# Mutating a nanobody against a Streptomyces DUF4253 protein

The target is a DUF4253 domain-containing protein from Streptomyces.

Target sequence: MNHEELMNQIEDAATEVKWELRFEGEGPEADAIDLVVSLLHARLTDPRAGMADVAARQGTNIDEMRTWWHWGW

Starting nanobody binder, numbered sequentially rather than by an antibody scheme: QVQLQESGGGLVQPGGSLRLSCAASGLTQRAPILSWYRQAPGKERELVATTLSTSDKTQYADSVKGRFTISRDNAKNTVSLQMNSLKPEDTAVYYCNLFFQRGAGEYDYWGQGTQVTVSS

Predicted complex (target, then binder):
Amino acid sequence: MNHEELMNQIEDAATEVKWELRFEGEGPEADAIDLVVSLLHARLTDPRAGMADVAARQGTNIDEMRTWWHWGW
Amino acid sequence: QVQLQESGGGLVQPGGSLRLSCAASGLTQRAPILSWYRQAPGKERELVATTLSTSDKTQYADSVKGRFTISRDNAKNTVSLQMNSLKPEDTAVYYCNLFFQRGAGEYDYWGQGTQVTVSS
């Protein structure tokens, strides 16, 4: 299984977990899943990728992403 | 390109049944989330049923639980909605939806819709 196939399976499974969380009204938890999947995707293509790289790919400020991580806790 | 085509709508009396089908093409190597939505005249589009392909779970709107069943046939690339004990309030255009993500990118695809009318 190559990296693309593996990432497809991970994203599909994580998307379903996110969908279930949002269906149950757990928005901040679903947003955390988005962040983890985005970071995983970035690191599969660049092992040095971090939160700043995820923010750039999403068009989002790094400080706003830190807020997401702690939002609702 | 992903394409969705619904079929199976029609006119039925209260208490009757219909089976909707949605044929999907153009997506490979993914297990997308597949859903049925409906929109009645003068109302917003609402989620009716969802099938989660990787976990093999289903979700239903409260208004259709026990009466509607969503199912998927991977060999035929189809998703179906069995609608039993139909009521006049189920009258709507029913839409098939396909959803998947790539990183932060969200991809929604919609069919053209199929009319379901429940009237005596």

All structures and effects on binding here are a computer model's predictions, plausible guesses rather than measurements.

## CDR2 and the neighbouring loops

Design 1 changes the binder's S to T at position 53, S to H at 55 and R to L at 102. Both serines hydrogen-bond to the target's E16, and R102 to its N8. Before ordering this design, should we expect binding to suffer?

Result: Yes, predicted binding suffers. The model cannot place the binder reliably. Disturbed hydrogen bonds may be responsible, but no mutation can be singled out.

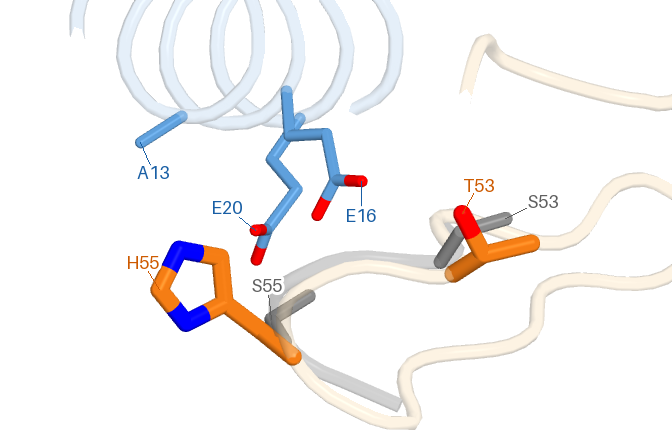
S to T at 53 and S to H at 55, laid onto the earlier pose near the target's E16 and E20, with old side chains gray, new ones orange and target residues blue. Each close-up shows one of several predicted models, with close polar atoms joined by dashes; a bond that most other predictions lack is treated as absent in the text.

Design 2 changes K to R at binder position 57, where the lysine forms a salt bridge with the target's E20. How does predicted affinity change?

Result: It holds about steady. Arginine keeps the bridge, so either positive side chain seems to serve. The starting design remains the best so far.

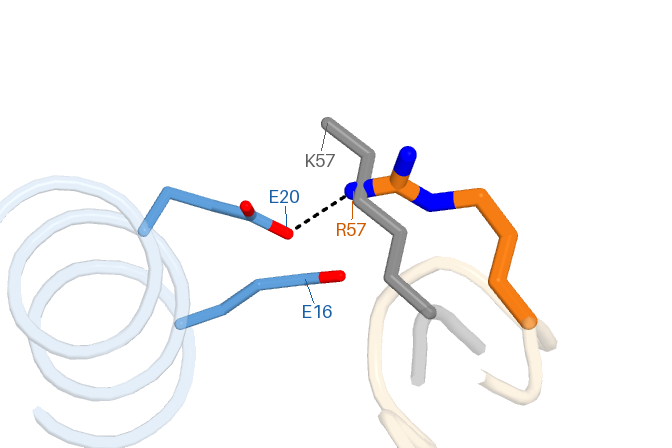
K to R at 57, beside the target's E16 and E20.

Design 3 changes G to N at binder position 103 and E to R at 106. The G103 backbone hydrogen-bonds to the target's E11, while E106 pairs with the target's K18 near the like-charged D34. Is this variant predicted to enhance binding?

Result: No, it reduces predicted binding. No dependable pose emerges, so contacts cannot tell us why.

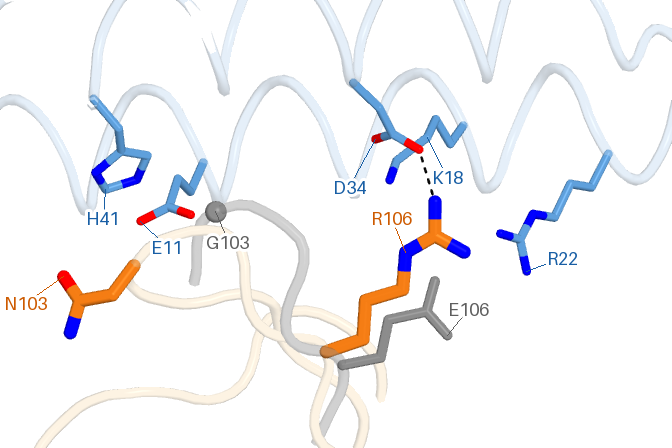
G to N at 103 and E to R at 106, with the target's E11, K18 and D34.

Design 4 changes T to I at binder position 50 and S to T at 55. T50 rests against the target's W19, and S55 hydrogen-bonds to its E16. Would these mutations be expected to hurt binding?

Result: Yes, modelled binding weakens, and the binder's placement is uncertain. Both mutations add bulk, which might crowd CDR2.

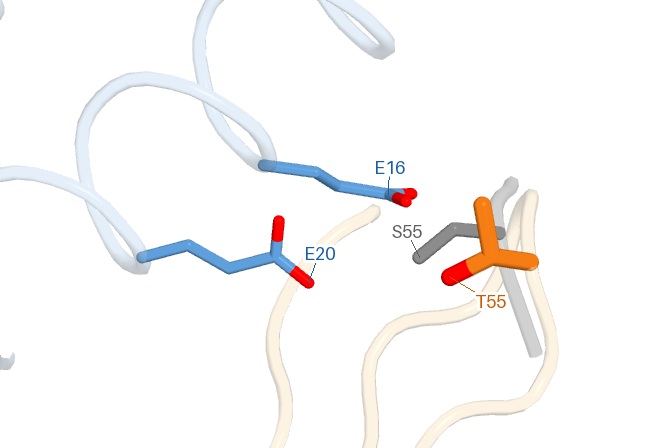
S to T at 55, near the target's E16 and E20.

Design 5 changes P to Y at binder position 32 and K to R at 57. P32 has no consistent target contact, and K57 pairs with the target's E20. What happens to predicted affinity?

Result: It rises, and both mutations carry forward. R57 keeps E20 and lies against the target's W19, while Y32 only grazes its T15. The pose shifts, bringing the binder's I33 and L47 onto the target's R22 and drawing Q29 and R30 away from its N8. Since R57 alone was neutral, replacing the rigid proline probably matters, perhaps by letting CDR1 settle differently.

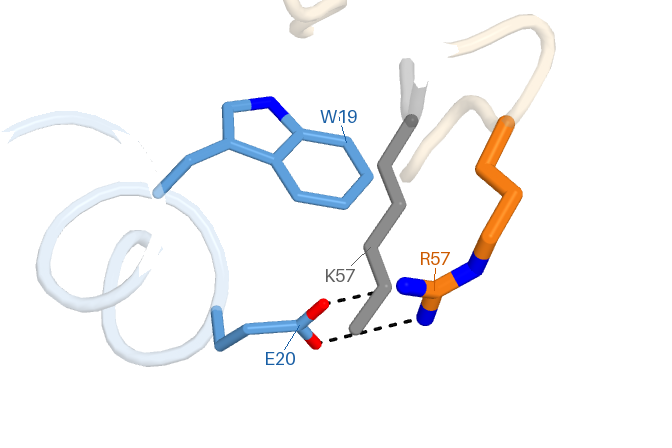
K to R at 57, with the target's W19 and E20.

## The CDR3 tip and the target's E11

Design 6 changes G to H at binder position 103, whose only contact is a backbone hydrogen bond to the target's E11. Does the model favor this variant?

Result: Yes, it enhances predicted binding and becomes the best design so far. H103 keeps that bond, adds hydrogen bonds to the target's S38 and H41, and nestles against E11 and H41. The binder's R102 also gains a salt bridge to E11. The polar ring seems to fill space that glycine left empty.

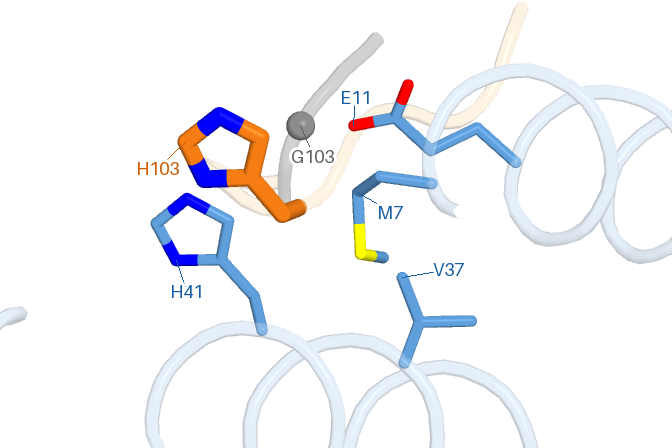
G to H at 103, among the target's M7, E11, V37 and H41.

Design 7 changes F to D at binder position 99 and R to Y at 102. F99 lies against the target's K18 and R22, and R102 forms salt bridges with its E11 and D12. Should we expect a cost to binding?

Result: Yes, predicted binding suffers greatly. D99 pairs with K18 and R22, but the pose shifts and Y102 moves to the target's D34. The new salt bridges apparently cannot repay the loss of the old ones and of the ring at 99.

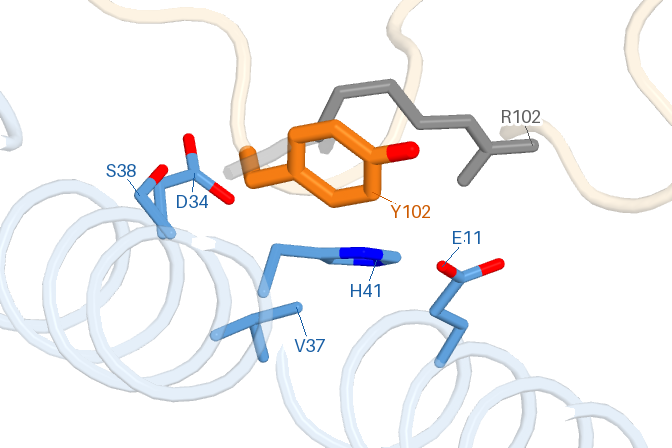
R to Y at 102, with the old binder laid onto the new pose near the target's E11, D34 and H41.

Design 8 changes Y to F at binder position 32, L to D at 52 and H to Q at 103. On the target, Y32 brushes T15, L52 covers E16 and W19, and H103 engages E11, S38 and H41. Which way does predicted affinity move?

Result: It falls sharply. The pose shifts, F32 has no lasting contact, D52 retains only W19, and Q103 moves to the target's Q58. Losing the histidine contacts and putting an acid near E16 could both contribute.

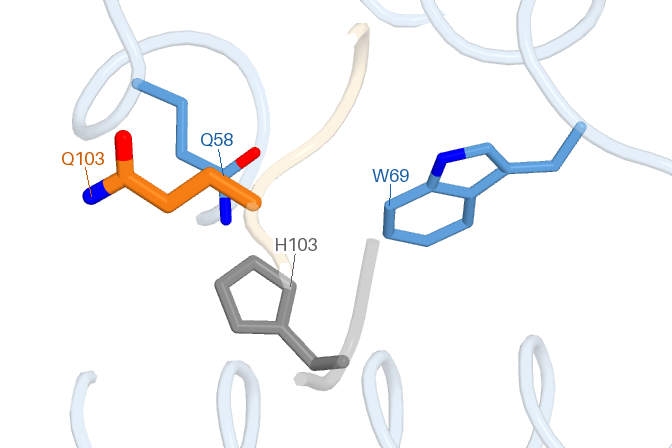
H to Q at 103, with the old binder laid onto the new pose beside the target's Q58 and W69.

Design 9 changes R to E at binder position 102, the salt-bridge partner of the target's E11 and D12. Does this variant strengthen modelled binding?

Result: No, it greatly reduces it, leaving no trustworthy pose. This lone mutation likely turns attraction to the acidic pair into repulsion. Leucine and tyrosine, which also lack the positive charge, both appeared in weaker designs.

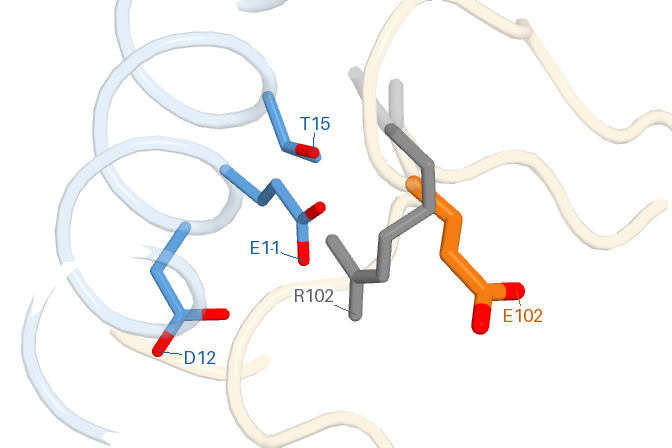
R to E at 102, near the target's E11, D12 and T15.

## Along the target helix from T15 to F23

Design 10 changes I to Y at binder position 33, Q to D at 59 and Q to M at 101. On the target, I33 touches T15, W19 and R22, Q59 meets W19 and F23, and Q101 touches A14 and hydrogen-bonds to T15, K18 and D34. Is binding likely to suffer in the model?

Result: Yes, predicted binding suffers badly, and no convincing complex forms. Tyrosine may be too large for 33, though any of these mutations could be responsible.

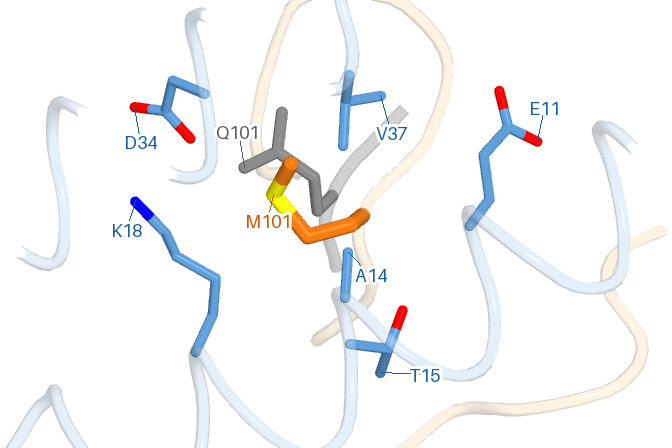
Q to M at 101, with the target's A14, T15, K18 and D34.

Design 11 changes F to N at binder position 100 and Q to R at 101. F100 just skims the target's T15, while Q101 hydrogen-bonds to T15, K18 and D34. How does predicted affinity respond?

Result: It falls steeply, with no reliable placement. Arginine might repel K18, or the loop might need F100 to hold its shape.

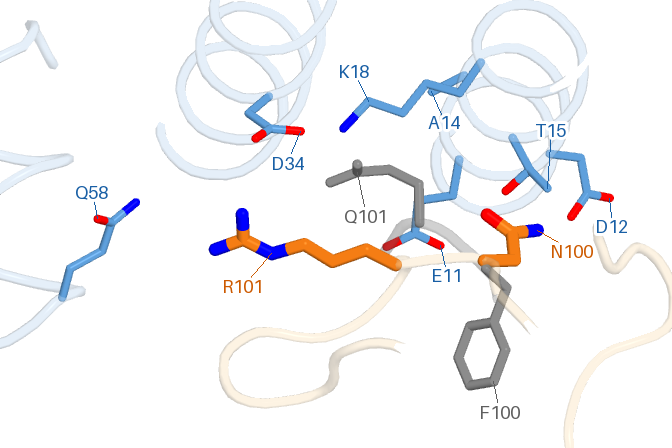
F to N at 100 and Q to R at 101, laid onto the earlier pose near the target's T15, K18 and D34.

Design 12 changes Y to F at binder position 32, T to V at 54 and R to S at 57. On the target, Y32 grazes T15, T54 hydrogen-bonds to E16, and R57 contacts W19 and E20. Is binding predicted to improve?

Result: No, predicted binding is much reduced and the pose is unresolved. Valine lacks threonine's hydroxyl and serine lacks arginine's charge, so CDR2 plausibly loses its hold on both glutamates.

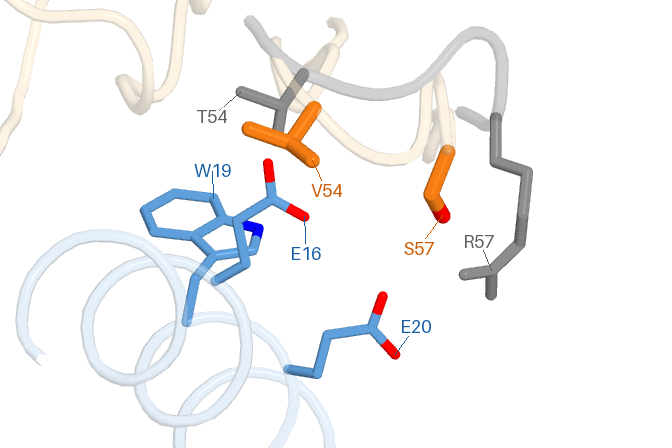
T to V at 54 and R to S at 57, with the target's E16, W19 and E20.

Design 13 changes E to R at binder position 106. The glutamate pairs with the target's K18 but sits near its acidic E26 and D34. Before ordering, should we expect this to hurt binding?

Result: No, the prediction is essentially neutral, and the mutation is not kept. R106 forms salt bridges with E26 and D34 but now sits near the like-charged K18. The gains and losses seem to cancel.

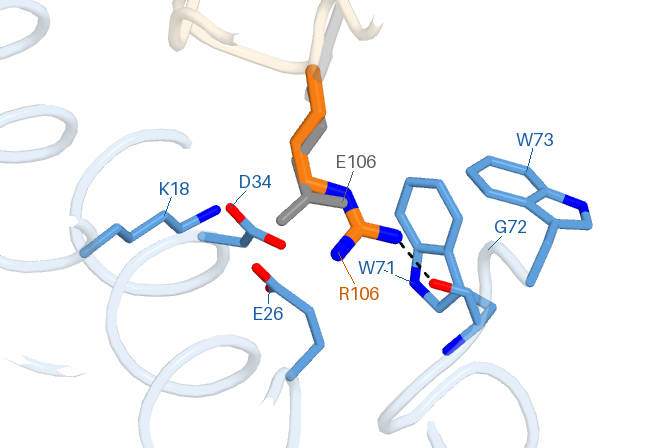
E to R at 106, with the target's K18, E26 and D34.

Design 14 changes T to L at binder position 51 and R to W at 57. T51 lightly contacts the target's W19, and R57 lies against W19 while pairing with E20. What becomes of predicted affinity?

Result: It drops a long way, and the model finds no settled pose. The loss of the E20 bridge and the added bulk in CDR2 are both possible causes.

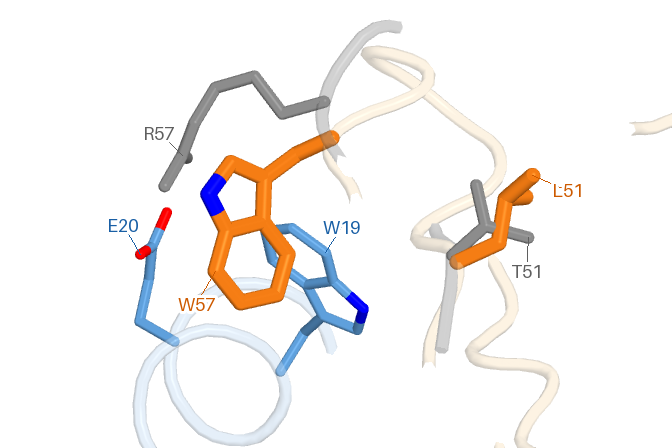
T to L at 51 and R to W at 57, laid onto the earlier pose beside the target's W19 and E20.

## The loops facing the target's K18 and R22

Design 15 changes Y to R at binder position 32, F to H at 99 and F to P at 100. Y32 and F100 brush the target's T15, and F99 rests on its K18 and R22. Does this variant enhance predicted binding?

Result: No, it strongly reduces it. With no credible pose, contacts offer no explanation, although proline could distort CDR3.

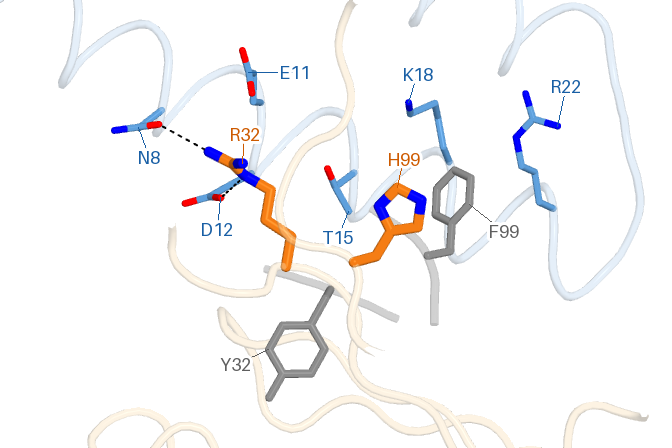
Y to R at 32 and F to H at 99, with the target's T15, K18 and R22.

Design 16 changes F to Y at binder position 99, Q to I at 101 and E to R at 106. On the target, F99 touches K18 and R22, Q101 hydrogen-bonds to T15, K18 and D34, and E106 pairs with K18. Would we expect binding to be harmed?

Result: No, the mutations actually help predicted binding, and all carry forward. Y99 keeps the ring contacts and hydrogen-bonds to K18. I101 lies against the target's E11, A14 and K18 and keeps the backbone bond to T15, while R106 pairs with D34. The binder's H103 loses its bond to the target's H41. Since R106 alone was neutral, the gain probably involves Y99, I101 or the combination.

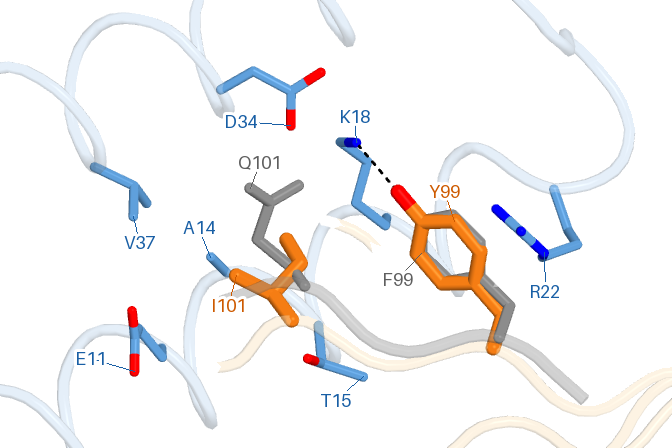
F to Y at 99 and Q to I at 101, with the target's E11, A14, K18 and R22.

Design 17 changes R to Y at binder position 57, Y to A at 99 and R to T at 106. On the target, R57 contacts W19 and E20, Y99 engages K18 and R22, and R106 pairs with D34. How is predicted affinity affected?

Result: It falls markedly. Y57 keeps W19 but has no salt bridge, and A99 and T106 hardly reach the target. Losing charge pairs and packing together probably explains the drop.

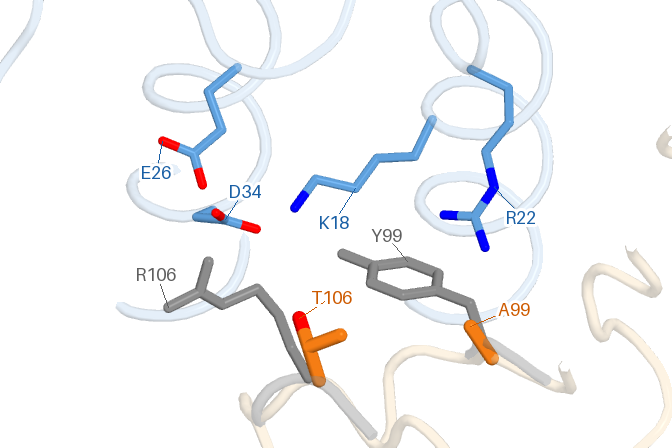
Y to A at 99 and R to T at 106, near the target's K18, R22 and D34.

Design 18 changes I to V at binder position 33 and R to H at 57. I33 fits against the target's T15, K18, W19 and R22, and R57 contacts its W19 and E20. Is stronger binding predicted?

Result: No, predicted binding is far weaker. V33 reaches only W19, and H57 stays on W19 but trades the E20 salt bridge for a hydrogen bond. The binder's L47 and T50 also lose the target's R22. Shorter side chains seem to loosen the fit, though their effects cannot be separated.

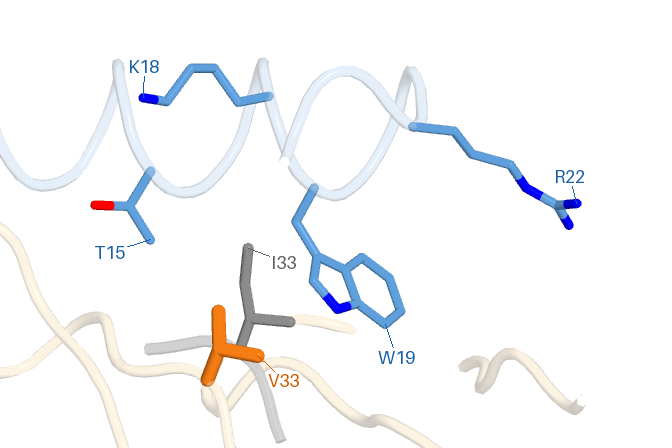
I to V at 33, with the target's T15, K18, W19 and R22.

## What the predictions favor for this target

Design 16 is the best overall, carrying Y32, R57, Y99, I101, H103 and R106. It is predicted to bind far better than the starting design, with moderate confidence in the modelled interface.

Final sequence: QVQLQESGGGLVQPGGSLRLSCAASGLTQRAYILSWYRQAPGKERELVATTLSTSDRTQYADSVKGRFTISRDNAKNTVSLQMNSLKPEDTAVYYCNLYFIRHAGRYDYWGQGTQVTVSS

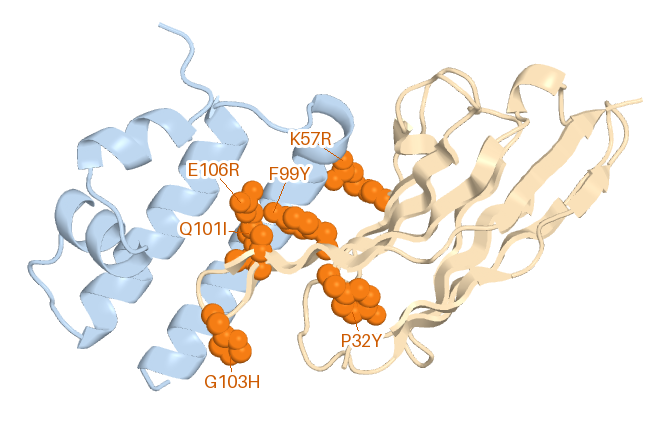
The final complex, with the target pale blue, the binder pale orange and side chains that differ from the start as orange spheres.

The predictions favor a binder that covers the target helix from T15 to F23 with nonpolar surface. The binder's I33, L47, T50, L52 and Q59 gather around the target's W19, R22 and F23. An aromatic ring at binder position 99 suits the long side chains of the target's K18 and R22, and isoleucine fits at 101 beside its A14.

Around this core, the model favors partners for the target's acids: arginine at binder position 102 for E11 and D12, a positive side chain at 57 for E20, and a small hydroxyl residue at 54 for E16. Histidine is preferred to glycine at 103, and tyrosine to proline at 32, at least alongside R57. Position 106 tolerates either charge.

The clearest thing to avoid is an acid at binder position 102. The predictions also disfavor removing the charge at 57, resizing I33, dropping the aromatic ring at 99, replacing F100 and enlarging the small CDR2 residues, although those lessons come from combined mutations and are less certain.